Scientist: How does a small helical binder hold on to a surface that mixes acidic side chains with small polar residues and scattered hydrophobic patches? Polar groups must give up water to meet a partner, and they need something in return. The target is a SAV-6107-like HEPN domain-containing protein from Nocardiaceae.

Its sequence is: MTMTKTFDVGVRSPVSRQAQVLLGRADALLSESIGERDAGDRFLGSYVAALKGAAAVLASLPNSIGSRPRSRNAWVLMAKAAPDLAIWSEYFSSFSATRAAVEAGASSAVGDVDADDFYRHVSRFLNAVEDRLGGQSRFQPVDPMAAPLSA

The starting minibinder, 68 residues long, is: SNLSIEERIEEILREIERQIRIAIERILAAIIRLRSTRDPEERRRLIREISIARAIQRILYRMYEALR

Predicted structure:
Amino acid sequence: MTMTKTFDVGVRSPVSRQAQVLLGRADALLSESIGERDAGDRFLGSYVAALKGAAAVLASLPNSIGSRPRSRNAWVLMAKAAPDLAIWSEYFSSFSATRAAVEAGASSAVGDVDADDFYRHVSRFLNAVEDRLGGQSRFQPVDPMAAPLSA
Amino acid sequence: SNLSIEERIEEILREIERQIRIAIERILAAIIRLRSTRDPEERRRLIREISIARAIQRILYRMYEALR
Repeated sequence: MTMTKTFDVGVRSPVSRQAQVLLGRADALLSESIGERDAGDRFLGSYVAALKGAAAVLASLPNSIGSRPRSRNAWVLMAKAAPDLAIWSEYFSSFSATRAAVEAGASSAVGDVDADDFYRHVSRFLNAVEDRLGGQSRFQPVDPMAAPLSA
Repeated sequence: SNLSIEERIEEILREIERQIRIAIERILAAIIRLRSTRDPEERRRLIREISIARAIQRILYRMYEALR
């Protein structure tokens, strides 16, 4: 068995590579989403980016989930697989009704201020995911309510 | 001037913080232009500019946290 190691990660290379690809796609989606003129479109694009961030976390931990998801709720899966990110799972879960309303065409469900604030939270979340994939051990996960230096 | 190691680190931190603010300003300016233009090529360029500036901001933020 060829065991692929890096000095910084120490996990299986194909799994780490897949997680990094997903995170890169999440970052690109987020950068695109902030340019949408419609606040609902910005929110939805940012939400999809966050889902890809969660997918990156799950891809980095192929054996920690145990089985296929029964709820299809990415945030529940992420919280179970990565308890250090549970506060992020709680944050994003609170937007389930808002997402459904925007997807159904309720354009007033999200305003410009809320959509831009949501974008910033997703940016902080993706930073936390990137730190996690870098193999950093964290005893105090990044709080979504903190005021980081980000746009 | 002859600064202690601690004073020198503080100077570096202030410079990193300044560069972070510049990156954030670049992102915000690019967003404004992106939302005001309908030219597809300009939009793609601005999206790429935002992505790059966000990457620079992330690197600078990590440097800041590592030295703090």

Colleague: The binder presents two helices to that surface. Every structure and binding effect here is computed by a predictive model, and none is measured. Each variant is made from the best design so far, the reference, and compared with it.

Scientist: Take L34K, in the binder's first helix. Leu34 rests against the target's Gly35. What does lysine do there?

Colleague: Predicted affinity decreases sharply, and the model finds no reliable placement for the binder. Glycine leaves the target backbone exposed, and leucine probably covers it at little cost, whereas lysine brings a charge that prefers water.

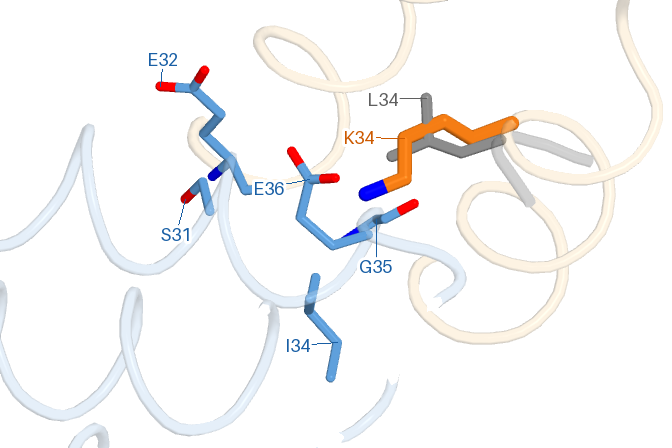
L34K overlaid on the reference pose near target Ile34, Gly35 and Glu36, with the old side chain gray, the new one orange and target residues blue. In every panel, a dashed line is a polar contact in that particular model; the description keeps to bonds found in a majority of the models.

Scientist: What about R35Q, next door?

Colleague: Binder Arg35 forms a salt bridge with target Asp116 and hydrogen bonds to the backbone of Ile34. It also makes a backbone hydrogen bond with Arg37 and lies against Gly35 and the like-charged Arg42. The change is predicted to be very harmful, leaving no dependable pose. Glutamine can hydrogen bond, but likely lacks the reach and charge to engage Asp116.

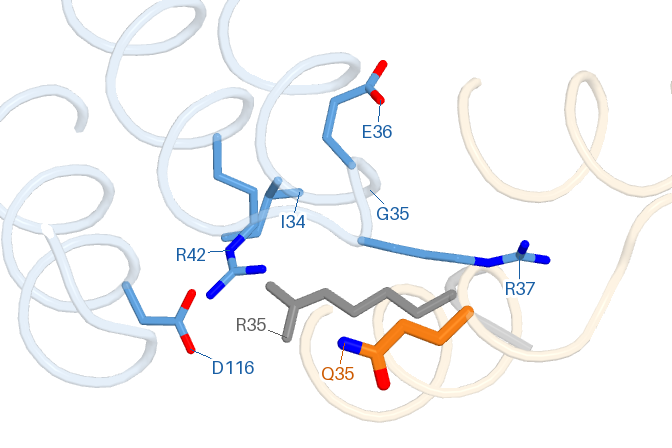
R35Q on the reference pose, with target Ile34, Arg37, Arg42 and Asp116.

Scientist: And R35A, which trims that same Asp116 partner to a methyl group?

Colleague: It is a far poorer predicted binder, again without a trustworthy placement. Any relief from repulsion by target Arg42 seems small beside the loss of arginine's salt bridge and packing.

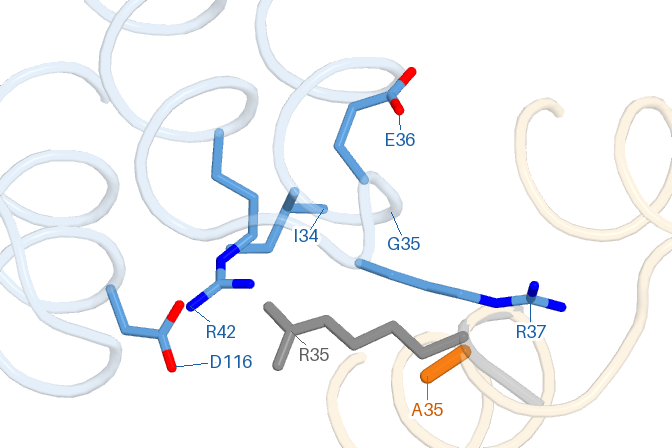
R35A on the reference pose, with target Gly35, Arg42 and Asp116.

Scientist: On the second helix, what does R54M replace?

Colleague: Binder Arg54 pairs with the charge of target Asp27 and hydrogen bonds to its backbone, as well as to Ser31, Tyr119 and Ser123. The predicted effect is strongly negative, and the docking becomes uncertain. Methionine keeps much of the length but cannot donate hydrogen bonds from its side chain, which probably leaves this polar cluster unsatisfied.

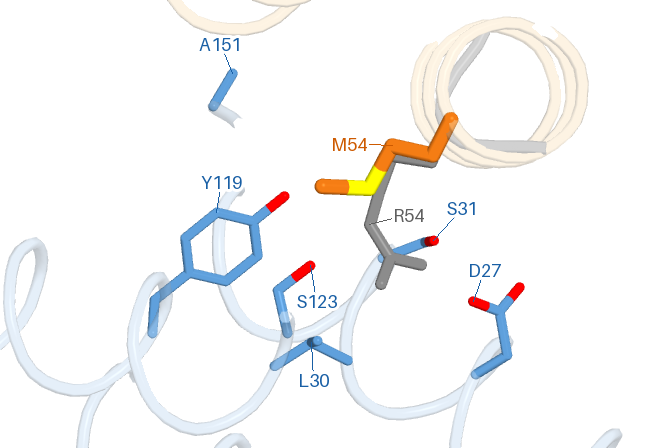
R54M on the reference pose, among target Asp27, Ser31, Tyr119 and Ser123.

Scientist: Ile56, on the same helix, has no lasting contact with the target. How does I56T fare?

Colleague: It is predicted to be harmless, with no real gain, so the reference stays. Threonine makes no steady contact either, which may be why the added polarity matters little.

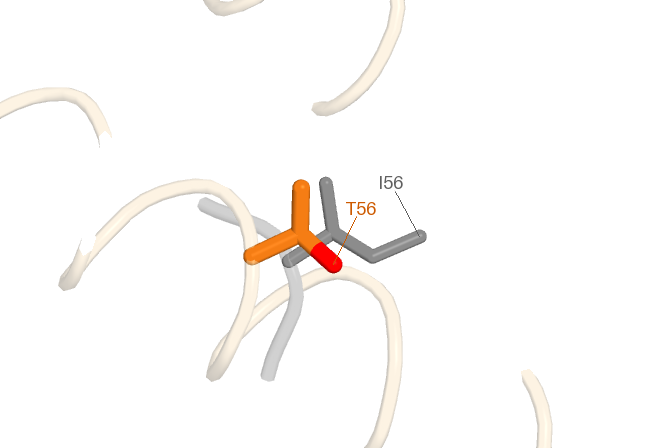
I56T, with no target residue near enough to be drawn.

Scientist: R38P is in the binder's connecting loop, where Arg38 only grazes target Arg37. What happens?

Colleague: Predicted affinity decreases, and the model cannot settle on a bound arrangement. So faint a contact hardly explains that. Proline may restrict the loop's backbone in an unsuitable way.

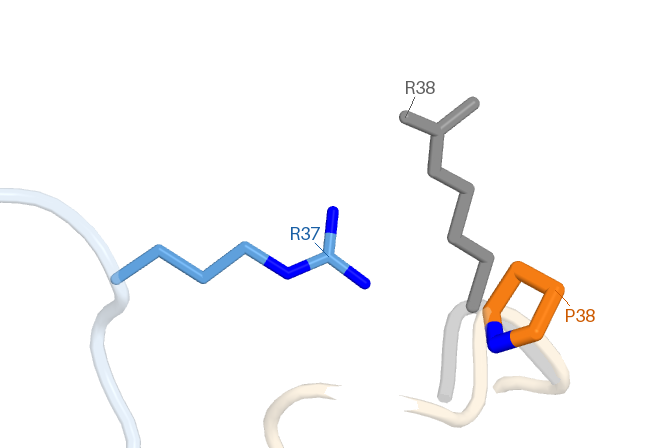
R38P on the reference pose, beside target Arg37.

Scientist: Back at the leucine covering target Gly35, what does L34N do?

Colleague: This variant is far inferior by the score and has no convincing pose. Neutral asparagine fares badly just as charged lysine does, suggesting that the position needs nonpolar bulk.

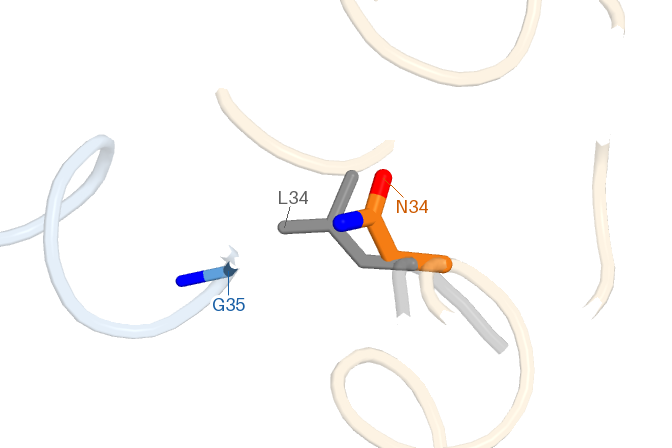
L34N on the reference pose, beside target Gly35.

Scientist: In the binder's second helix, Ser51 just brushes target Asp27 and Ser31. What comes of S51R?

Colleague: Predicted affinity increases, and this becomes the reference. Arg51 forms a salt bridge with target Asp27, hydrogen bonds to the backbone of Gly24 and leans on Ala28. Binder Arg54 loses its hydrogen bond to Ser31, but reaching groups that serine leaves unused apparently outweighs that.

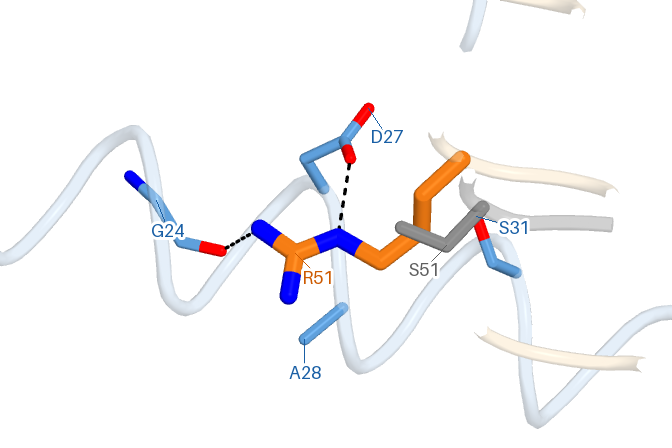
S51R with target Gly24, Asp27, Ala28 and Ser31.

Scientist: And S36A? That serine, at the end of the first helix, has only a glancing contact with target Arg37.

Colleague: The change is predicted to be helpful and is carried forward with Arg51. Ala36 touches Arg37 just as lightly, so the contacts do not explain the gain. Alanine favors helices more than serine does and might steady the turn holding binder Arg35.

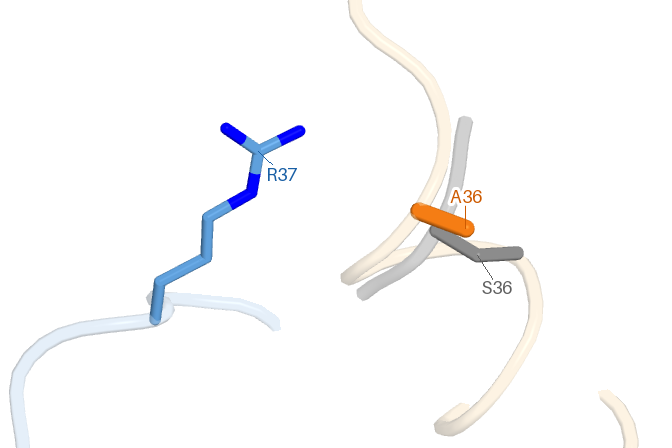
S36A beside target Arg37.

Scientist: What about R58Y, farther along the second helix?

Colleague: Binder Arg58 makes salt bridges with target Asp27 and Glu130 and lies against Asn127 and Glu130. The tyrosine variant is a better predicted binder and becomes the reference. Tyr58 sits against Asn127 and Asp131 and hydrogen bonds to the latter. Elsewhere, binder Arg54 regains its bond to Ser31, while binder Arg62 loses its salt bridge to Glu130. Exposed salt bridges compete with water, so a stiffer ring with a polar group may be worth more here.

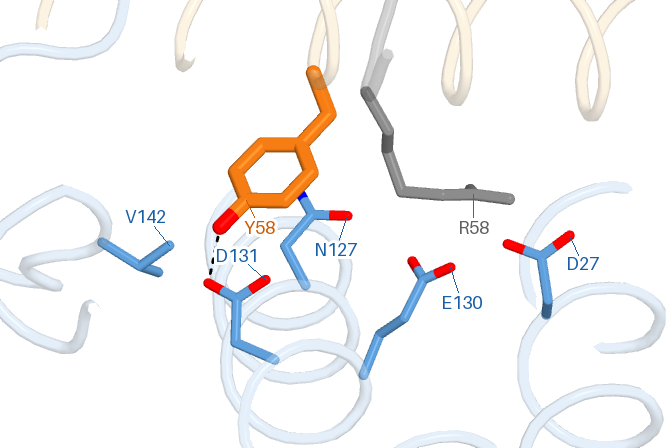
R58Y with target Asp27, Asn127, Glu130 and Asp131.

Scientist: Binder Arg54 now pairs with target Asp27 and hydrogen bonds to Ser31 and Ser123. How does R54H compare?

Colleague: Predicted affinity decreases steeply, and no reliable complex emerges. Histidine is polar, but it is shorter and mostly neutral, so it probably cannot link the aspartate to those serines.

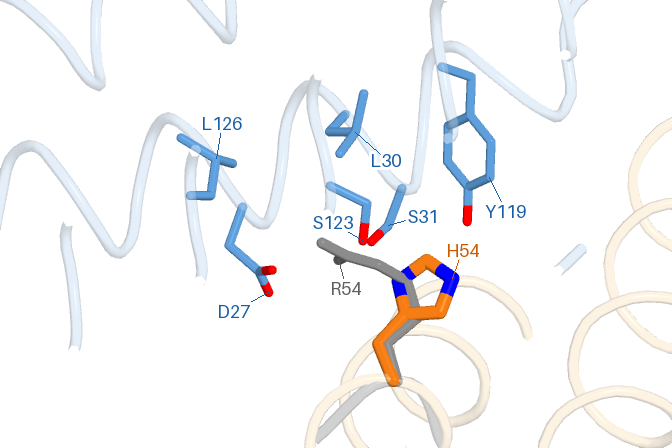
R54H on the reference pose, with target Asp27, Ser31 and Ser123.

Scientist: R51K keeps the positive charge. What is the result?

Colleague: In this reference, Arg51 bonds to the backbone of target Gly24, forms its salt bridge with Asp27, and lies along Asp27, Ala28 and Ser31. The predicted effect is strongly negative. Lys51 still touches Asp27, but makes neither the salt bridge nor the backbone bond. Charge alone seems insufficient: arginine's flat guanidinium group can donate hydrogen bonds across a wider span than lysine's amine.

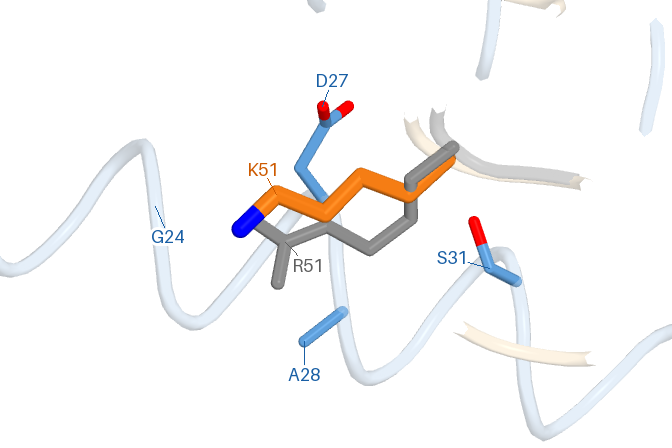
R51K with target Gly24, Asp27, Ala28 and Ser31.

Scientist: Late in the second helix, Arg62 has a salt bridge to target Asp131 and a hydrogen bond to Gln136. What does R62N do?

Colleague: It gives a poorer predicted binder, so arginine stays. Asn62 has no persistent contact with the target, presumably because it is too short and has no charge to attract the aspartate.

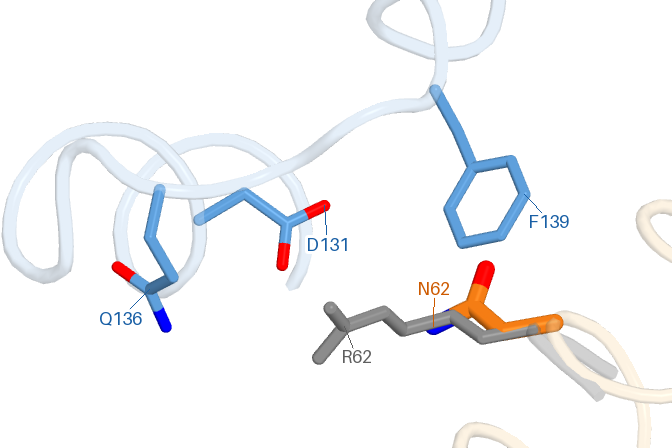
R62N with target Asp131, Gln136 and Phe139.

Scientist: What happens when R38D and Y58H come together?

Colleague: Beforehand, binder Arg38 is close to the like-charged target Arg37, while Tyr58 rests on Asn127 and Asp131 and hydrogen bonds to Asp131. The pair is superior by the score, and both changes enter the reference. Asp38 forms a salt bridge with Arg37. His58 lies against Asn127 and Glu130 and hydrogen bonds to Glu130 and Asp131. Binder Arg54 also gives up its bond to Ser31, gaining packing and a backbone hydrogen bond at Ser123. Turning repulsion into attraction plausibly helps, as might the smaller ring's fit, but neither change is tested alone.

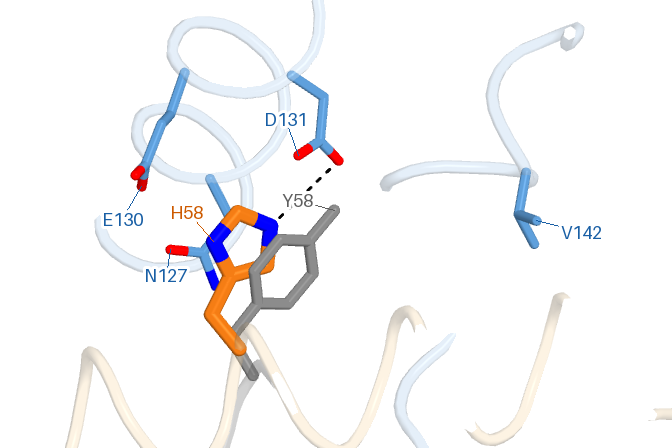
Y58H with target Asn127, Glu130, Asp131 and Val142.

Scientist: With His58 bonded to those acidic target residues, what does H58K bring?

Colleague: It is predicted to be harmful, and histidine stays. Yet Lys58 forms salt bridges with Glu130 and Asp131, keeps the packing partners and bonds to the backbone of Asn127. Binder Arg54 returns to Ser31 and loses its added Ser123 contacts. That shift, or the cost of ordering a flexible side chain and stripping its water, may offset the charge pairing. This fits the earlier preference for tyrosine over arginine.

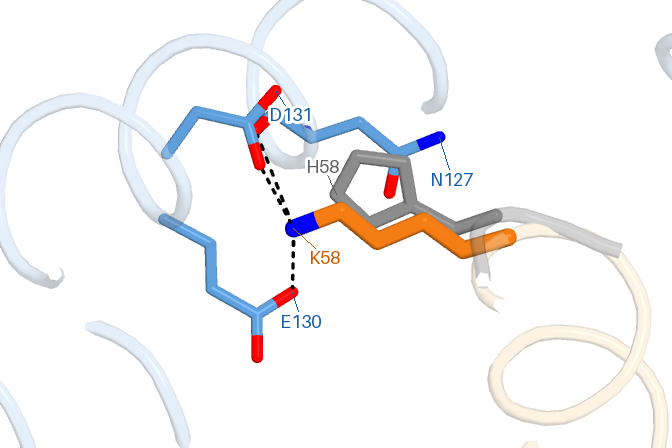
H58K with target Asn127, Glu130 and Asp131.

Scientist: In the first helix, Leu28 scarcely reaches target Ala151. How about L28V?

Colleague: Predicted affinity is essentially unchanged, and the reference keeps leucine. Val28 has no stable target contact, so that light touch probably contributes little.

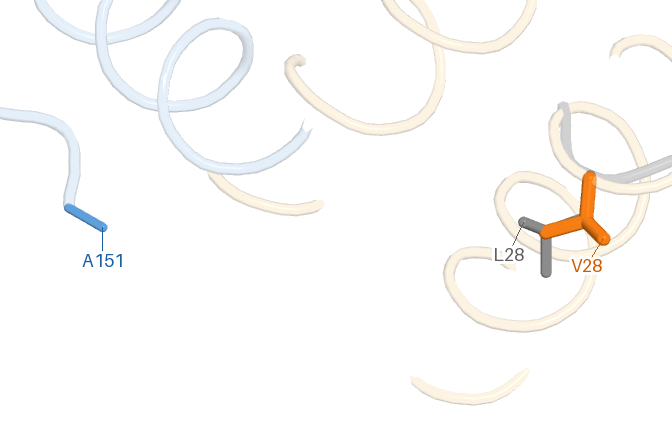
L28V near target Ala151.

Scientist: And R54N, replacing the arginine that now links target Asp27 and Ser123?

Colleague: That is a much poorer predicted binder. Asn54 hydrogen bonds to target Tyr119 and Ser123, but the salt bridge is gone and the binder shifts. Its Leu28, Ile31 and Leu34 gain contacts with target Arg120, Tyr119 and Ile34, respectively. Meanwhile its Arg35 loses the Gly35 packing and the backbone bond with Arg37, and its Ile47 leaves Ser31. Arg54 thus seems to help position the whole interface.

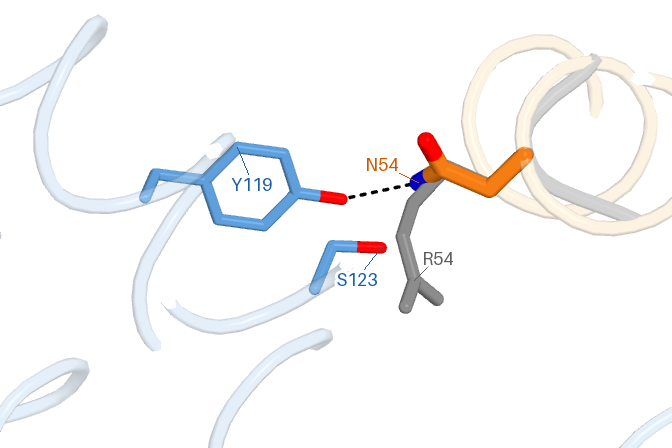
R54N with target Tyr119 and Ser123, the reference binder overlaid on the variant's pose.

Scientist: What about R51Y together with R54S?

Colleague: Both arginines pair with target Asp27, with Arg51 also contacting Gly24, Ala28 and Ser31, and Arg54 contacting Ser123. The combination is predicted to be very harmful, and the binder's placement is unresolved. Removing both charged partners of Asp27 is a likely cause, though the share of each change is unknown.

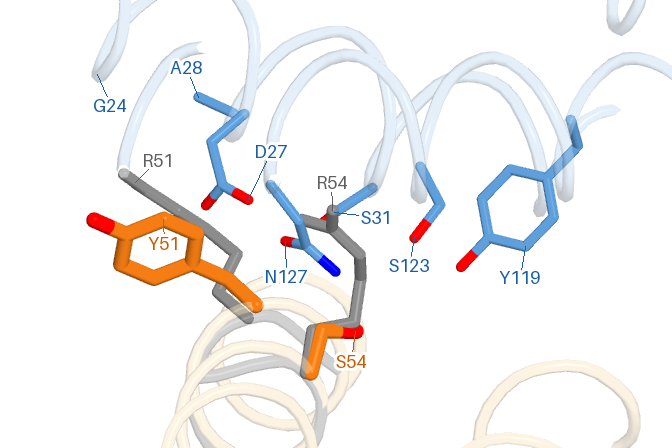
R51Y and R54S on the reference pose, with target Gly24, Asp27, Ser31 and Ser123.

Scientist: Which design ranks highest overall?

Colleague: The one carrying S36A, R38D, S51R and R58H relative to the start. It is a far better predicted binder than the starting design, and its interface is modelled with confidence.

Its sequence is: SNLSIEERIEEILREIERQIRIAIERILAAIIRLRATDDPEERRRLIREIRIARAIQHILYRMYEALR

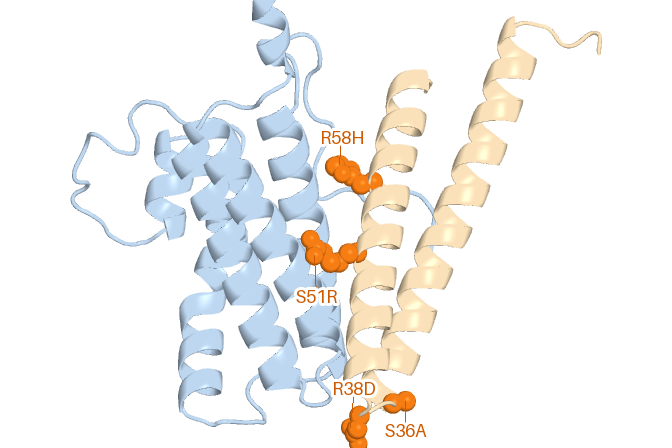
The whole final complex, with the target pale blue, the binder pale orange and side chains that differ from the start as orange spheres.

Scientist: So what does this target want from a binder?

Colleague: The predictions favor arginine wherever it can combine a salt bridge with hydrogen bonding to the target backbone: binder positions 51 and 54 around target Asp27, and position 35 at Asp116. They also favor nonpolar Leu34 over target Gly35, and Arg62 reaching Asp131. The binder's Ile24, Ile31, Ile47 and Ile50 supply further packing, though no variant tests them.

At binder position 58, a ring that can hydrogen bond is preferred to a long, positive side chain. Alanine is favored over serine at 36, and aspartate at 38 complements target Arg37, although its benefit is seen only together with His58. Positions 28 and 56 tolerate the smaller residues tried.

The predictions argue against polar residues at 34, proline at 38, and shorter or neutral replacements for the arginines at 35, 51, 54 and 62. Even lysine falls far short at 51, so matching the target's charge appears to pay only when reach and hydrogen-bond geometry match too.